# Reading a nanobody interface, one side chain at a time

A lysine juts from a helix on the target, a BRO-N domain-containing protein from Campylobacter helveticus. In the starting model, three acidic side chains of a nanobody gather around it. All structures and binding outcomes here come from computation, and none has been measured.

The target sequence: MNKELIFQREGQEIRIIKDESGEPLFCLRDICDSLKMENPANIKNAILKEFELPILNICSFDTGYGIKEFTMITEPQLYFILMRSDKPKARDFRQWVIN

The starting nanobody: QVQLVESGGGLVQAGGSLRLSCAASGFTVSNANKYWYRQAPGKEREWVAAIDLEDGAMRYADSVKGRFTISRDNAKNTVYLQMNSLKPEDTAVYYCNVVLPYYILPPRNYWGQGTQVTVSA

Backbone model:
Amino acid sequence: MNKELIFQREGQEIRIIKDESGEPLFCLRDICDSLKMENPANIKNAILKEFELPILNICSFDTGYGIKEFTMITEPQLYFILMRSDKPKARDFRQWVIN
Amino acid sequence: QVQLVESGGGLVQAGGSLRLSCAASGFTVSNANKYWYRQAPGKEREWVAAIDLEDGAMRYADSVKGRFTISRDNAKNTVYLQMNSLKPEDTAVYYCNVVLPYYILPPRNYWGQGTQVTVSA
């Protein structure tokens, strides 16, 4: 059961689905855009290295220009990114995820 | 009906090469994350190489970097593993694995039956 949820805060949209256990998966590109991270590829590689994974989860979304594949990260992977960021929006997003 | 059929395993001397193939039917490999795993006797299965569906990046376990190459031929619906400079420690059963992305349904995870690779000293 994969239902797209959108977190909206200050004009930022983050696509979220639930995995088979009901835990959230977050669209990495949306997170990076929201936090104004300049190197999404470096962020992905940091996660892969930290969690010792060859590939992260993938979700297909209908973008209006066709179905595209997006890397999805788990809550622990998201916290890994947020704990390393000094961006103001990371603080707000950490609070939302906790709730 | 989805099926993965592996071939190309065998016995080879250290320093030699083998090319493994994984022919898929019932889905297109272009729509999936593609992996090779291996399992030596008495050890847990470990990933060896992967192709990321999102960006096409090809990644390798440290133990095989520079020696193994993963590739695919979408027209033949086939995934490959070129294994060069083989070592006795590469001896294992090699498995093809494909994982479809999340969409309306949960990911579909498919495994081949495995093909034995034995590298003699």

Numbering runs sequentially along each chain, without an antibody scheme. The lysine is target K44. Nearby, the binder's CDR1 and CDR2 loops cover target P54 and I55, while CDR3 lies along the strand carrying target S60. Each round changes the binder and is compared with the baseline, the best design so far.

## The hydrophobic patch and CDR3

Round 1: what does Y to D at position 35 do? Binder Y35 rests against target P54 and I55.

Prediction: binding is sharply reduced, and no reliable pose emerges. A short, charged side chain is probably a poor cover for two nonpolar residues.

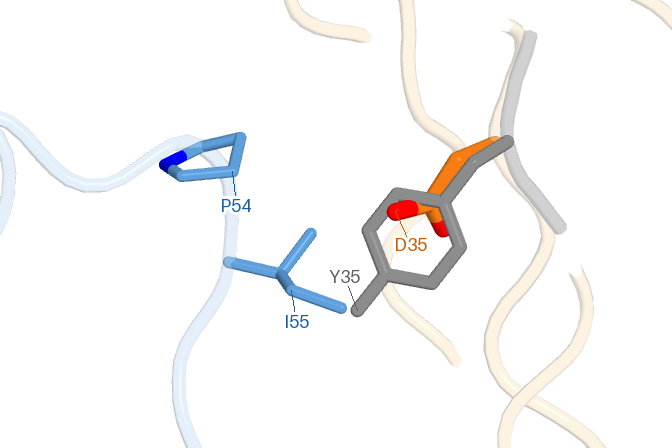
Y to D at position 35 beside target P54 and I55, with the old side chain gray, the new one orange and target residues blue, as in all close-ups. These views use one predicted model apiece and draw its polar contacts as dashes; the text follows the consensus of the predictions, so the two can differ.

Round 2: what about P to A at position 106? This CDR3 proline leans on target E20.

Prediction: the swap comes out ahead and joins the baseline. Alanine makes no lasting contact, but binder R108 gains a salt bridge to target E20, and binder Y103 trades target S60 for N2 and I17. Removing proline's constraint may let the loop settle differently.

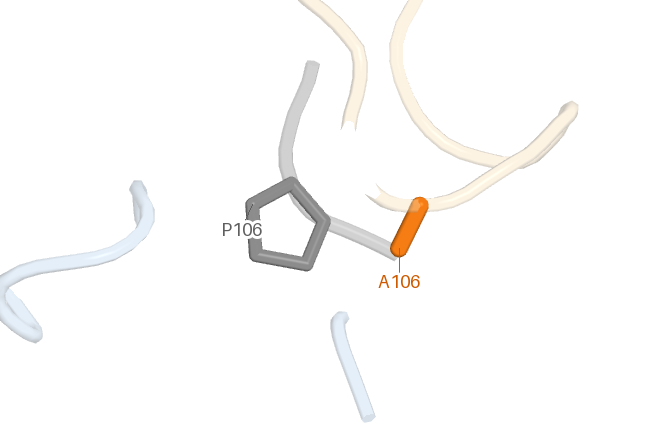
P to A at position 106, old binder overlaid on the new pose, with no target residue near enough to draw.

Round 3: how does I to W at position 104 fare? The isoleucine only grazes target S60.

Prediction: affinity is expected to rise, and the swap is kept. Tryptophan lies against target K3, E4, I6, R15, I17 and F61, and its backbone hydrogen-bonds to that of target S60. The broad ring seems to cover a surface that isoleucine leaves unused.

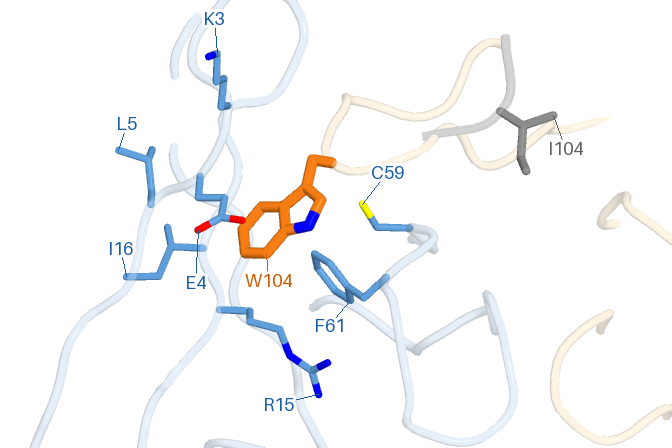
I to W at position 104, old binder overlaid on the new pose, with target residues including E4, R15 and F61.

Round 4: what happens with Y to W at position 35? The tyrosine covers target P54 and I55.

Prediction: binding is reduced. Tryptophan touches the same pair, so the contacts do not explain the loss, though its larger ring may fit less comfortably.

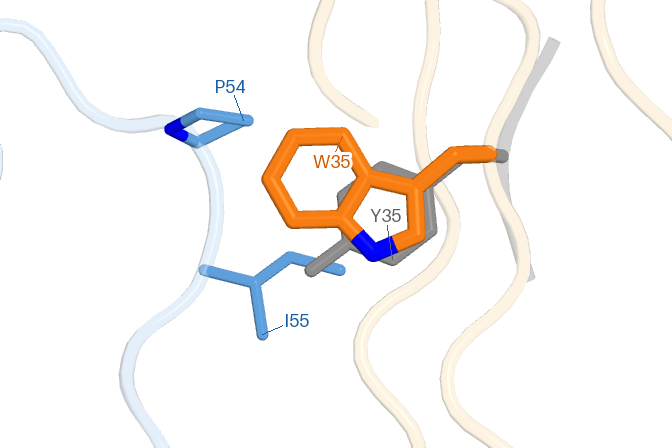
Y to W at position 35, with target P54 and I55.

Round 5: what follows from W to R at position 104? The tryptophan spans the target surface around I6, R15 and F61.

Prediction: the variant falls behind. The pose shifts, and arginine forms a hydrogen bond to target S60 and a salt bridge to target E69. These apparently cannot replace the ring's broad packing.

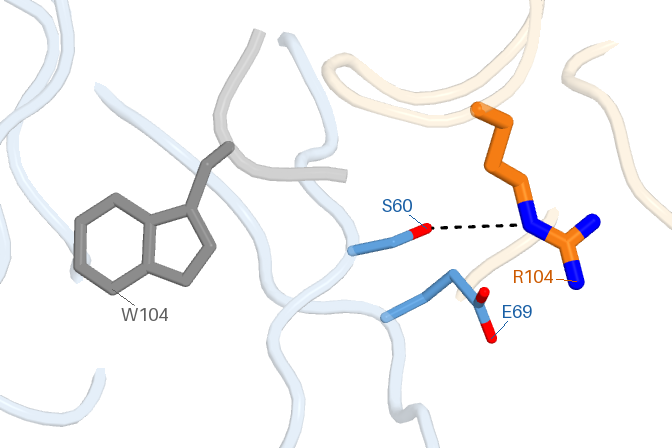
W to R at position 104, old binder overlaid on the new pose, with target S60 and E69.

## CDR2 and its surroundings

Round 6: what do R to Y at position 59 and P to M at position 107 do together? Binder R59 hydrogen-bonds to the backbone of target P54, close to the like charge of target K44. Binder P107 brushes target E20, L25, N57 and I58.

Prediction: the pair lands far behind, without a dependable pose. This round cannot separate the two swaps.

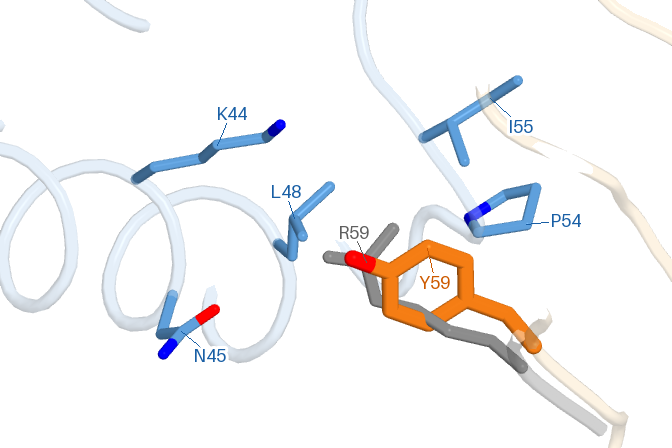
R to Y at position 59, with target residues including K44, L48 and P54.

Round 7: and R to I at position 59, alone? The arginine both touches target P54 and bonds to its backbone.

Prediction: binding drops steeply, and the complex cannot be placed with confidence. Isoleucine removes the like charge but cannot donate a side-chain hydrogen bond. Arginine's reach and bonding plausibly outweigh any repulsion from target K44.

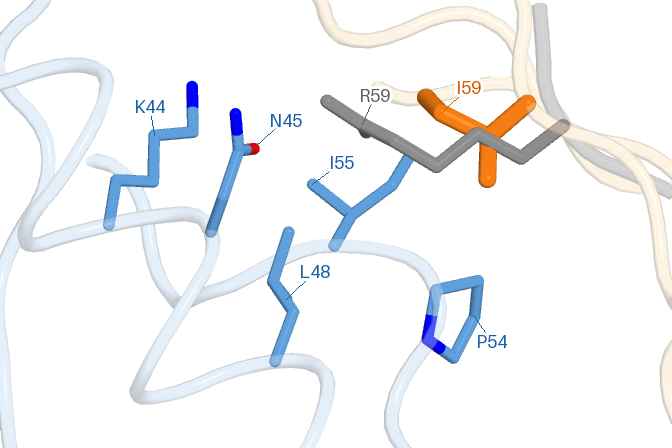
R to I at position 59, with target residues including K44, P54 and I55.

Round 8: how about A to V at position 50 with E to R at position 54? Binder A50 sits against target I55, while binder E54 pairs with target K44 and hydrogen-bonds to target T71.

Prediction: affinity is expected to fall greatly, and no convincing pose forms. Arginine could repel target K44, or valine could crowd target I55, but neither effect is isolated.

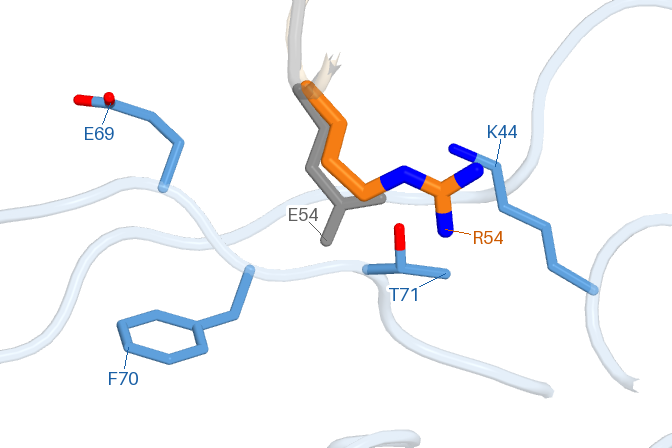
E to R at position 54, overlaid on the earlier pose, with target K44, E69, F70 and T71.

## CDR3 along the strands

Round 9: what is the effect of Y to D at position 103? The tyrosine contacts target F61, D62 and I67, with a hydrogen bond to D62.

Prediction: binding is reduced. Aspartate only skims target N2, and binder W104 loses target K3 and R15. Losing the ring probably matters, and an acid may be unwelcome near target D62.

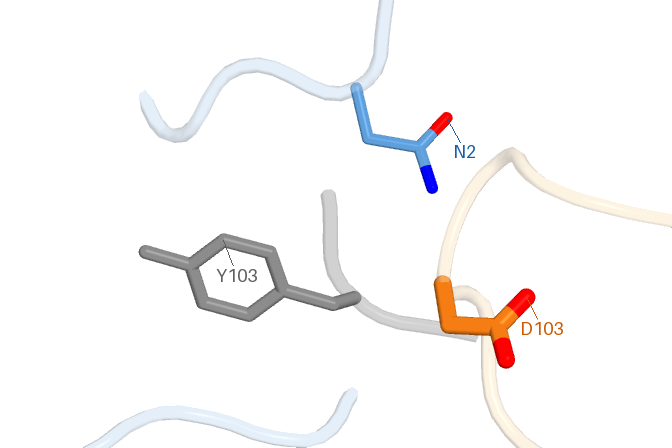
Y to D at position 103, old binder overlaid on the new pose, with target N2.

Round 10: what comes of Y to F at position 103 with R to K at position 108? Binder Y103 bonds to target D62, and binder R108 now just brushes target E20.

Prediction: binding is essentially unchanged, so the baseline stays. Phenylalanine keeps target F61, D62 and I67 and adds M1, while lysine remains at the fringe of target E20. The ring appears to matter more than its hydroxyl.

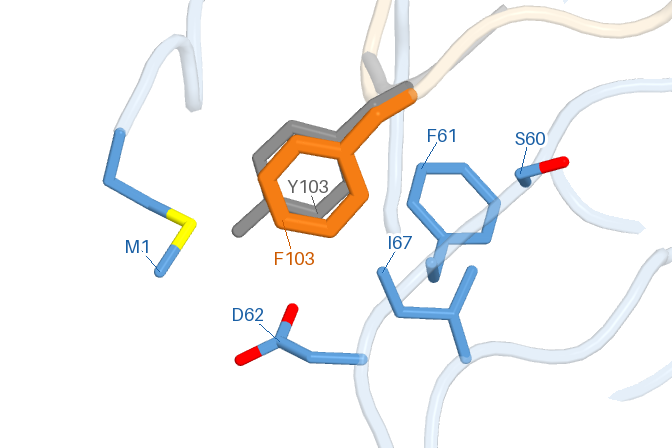
Y to F at position 103, with target residues including F61, D62 and I67.

Round 11: how does P to L at position 107 do? The proline makes only glancing contacts, including target N57 and I58.

Prediction: it comes out far behind. Leucine finds no stable partner, and binder Y103 loses target F61 and its hydrogen bond to target D62. This proline likely helps by shaping the loop.

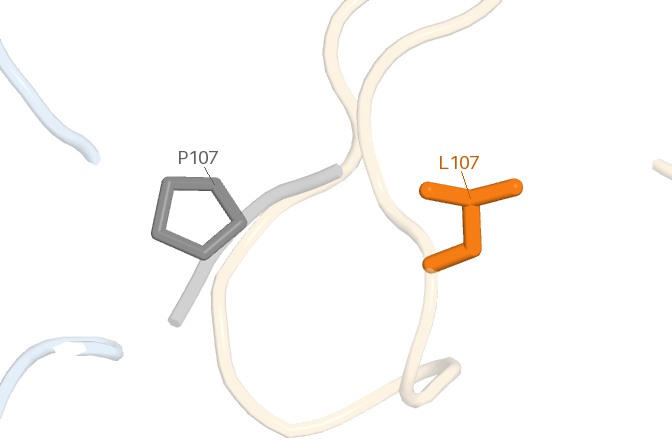
P to L at position 107, old binder overlaid on the new pose, with no target residue in drawing range.

## Around the lysine and across the loops

Round 12: what about D to I at position 52? Binder D52 forms a salt bridge with target K44 and touches target I55.

Prediction: binding is greatly reduced, with no trustworthy pose. Isoleucine cannot balance the lysine's charge, and the two remaining acids apparently do not compensate.

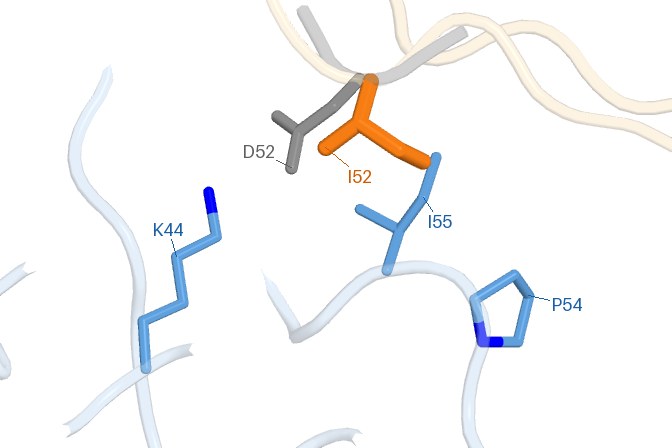
D to I at position 52, overlaid on the earlier pose, with target K44, P54 and I55.

Round 13: where do Y to F at position 35 and Y to E at position 103 lead? The first tyrosine covers target P54 and I55, and the second meets target F61, D62 and I67.

Prediction: the pair is expected to reduce affinity. The pose shifts, with phenylalanine keeping its partners and glutamate moving to target N2 and C59. The resemblance to round 9 points toward the acid, although the swap at 35 may contribute.

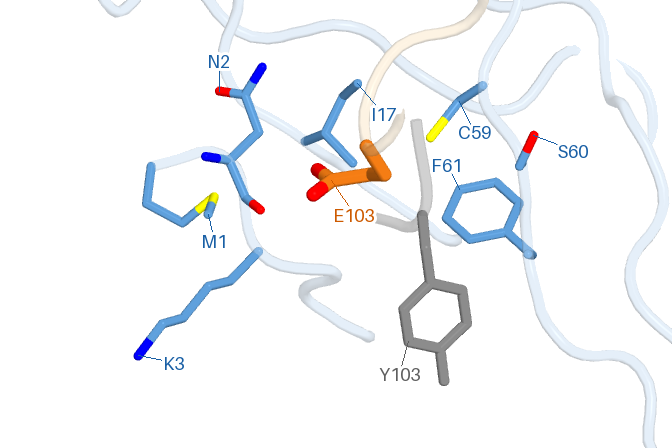
Y to E at position 103, with target residues including N2, C59 and F61.

Round 14: what of Y to F at position 103 with L to I at position 105? Binder Y103 lies against target F61, D62 and I67, and binder L105 touches target M1.

Prediction: binding weakens markedly. Phenylalanine now meets only target S60, and isoleucine has no consistent contact. Since phenylalanine is tolerated in round 10, isoleucine's branching near the backbone is a suspect, but that swap is never tried alone.

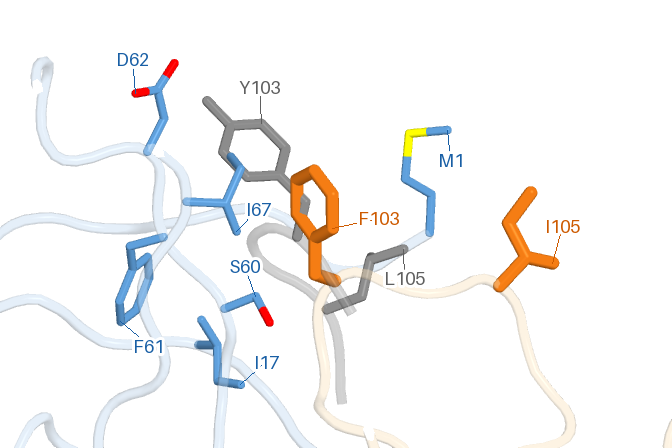
Y to F at position 103 and L to I at position 105, with target residues including M1, S60 and F61.

Round 15: what does W to Y at position 104 bring? Tryptophan touches six target side chains, among them I6, I17 and F61.

Prediction: the swap comes out behind. Tyrosine holds no steady contact, and binder Y103 loses target D62. Aromatic character alone seems insufficient without tryptophan's size and shape.

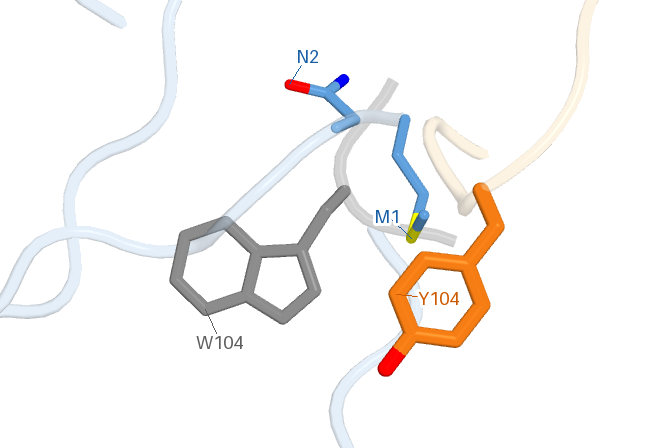
W to Y at position 104, old binder overlaid on the new pose, with target M1 and N2.

Round 16: and Y to A at position 102? In the baseline, this residue's one steady contact is a backbone hydrogen bond with target S60.

Prediction: binding stays about level, and the swap is not kept. Alanine retains the bond, which suggests the ring adds little here.

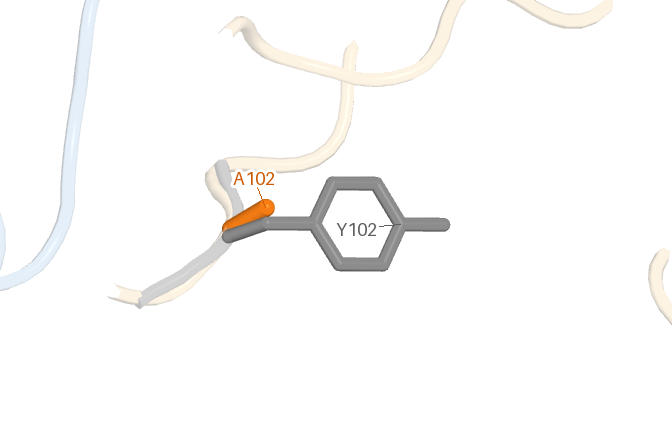
Y to A at position 102, with no target residue close enough to show.

Round 17: how do L to F at position 53 and R to Y at position 59 fare? Binder L53 nestles against target I58 and E69, and binder R59 bonds to the backbone of target P54.

Prediction: the pair trails by a wide margin, and its pose is uncertain. Every variant lacking binder R59 behaves this way, so the effect of phenylalanine remains unknown.

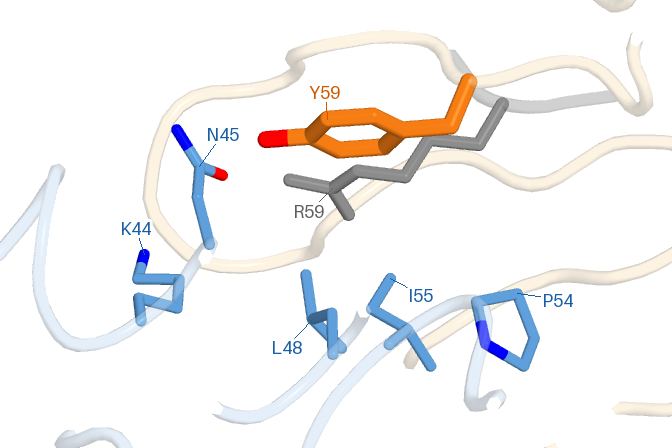
R to Y at position 59, with target residues including K44, N45 and P54.

Round 18: what happens with K to L at position 34 and Y to R at position 102? Binder K34 has no regular target partner, and binder Y102 holds target S60 through its backbone.

Prediction: binding is improved, and both swaps enter the baseline. Arginine keeps the backbone bond and adds a salt bridge to target E20, while leucine lightly touches target I55. The charge pair is a plausible reason, but neither swap can be credited alone.

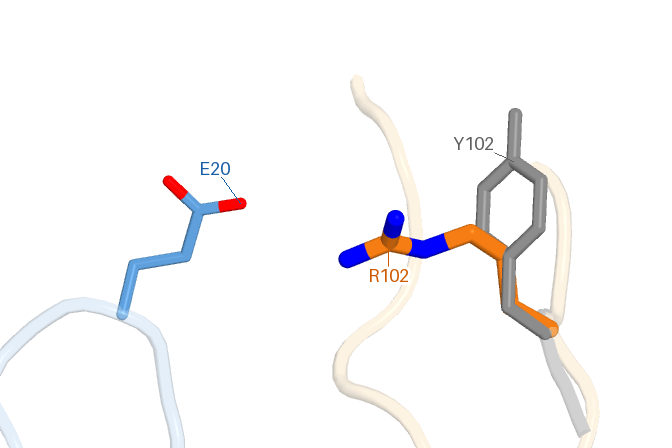
Y to R at position 102, with target E20.

Round 19: what does N to L at position 33 do? The asparagine sits against target I55.

Prediction: affinity is expected to drop sharply, and no reliable pose is found. Leucine might seem a natural partner for isoleucine, so the contacts leave this unexplained.

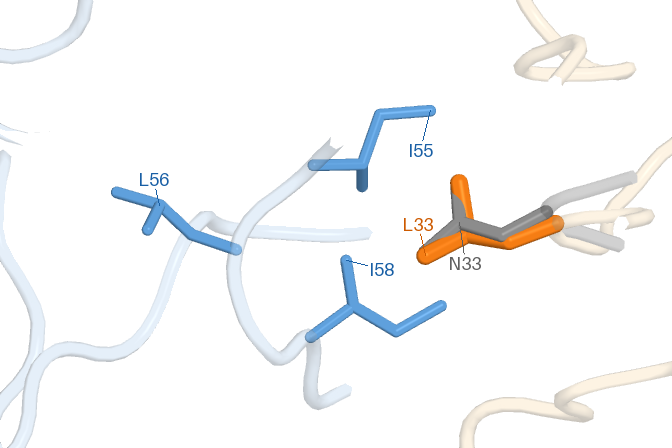
N to L at position 33, with target I55, L56 and I58.

## The whole interface

The best design is the baseline from round 18, with a confidently modelled interface and predicted binding far better than the start. It carries K to L at position 34, Y to R at position 102, I to W at position 104 and P to A at position 106.

Its sequence: QVQLVESGGGLVQAGGSLRLSCAASGFTVSNANLYWYRQAPGKEREWVAAIDLEDGAMRYADSVKGRFTISRDNAKNTVYLQMNSLKPEDTAVYYCNVVLPRYWLAPRNYWGQGTQVTVSA

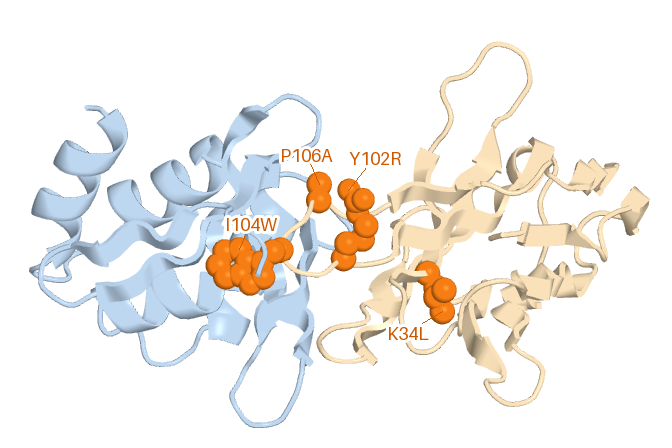
The final complex, target pale blue and binder pale orange, with side chains that differ from the start as orange spheres.

What does this target want? Around target K44, the predictions favor acids: binder D52, E54 and D55, with only D52 tested alone. Over target P54 and I55, they favor binder N33, Y35 and R59, alongside a small A50.

In CDR3, they favor tryptophan at 104, an aromatic ring at 103, alanine at 106 and proline at 107, with leucine retained at 105. Position 102 bonds through its backbone, and arginine there, introduced with leucine at 34, reaches target E20. The predictions argue against acids at 35 or 103, tryptophan at 35, and aliphatic replacements for the polar residues at 33, 52 and 59.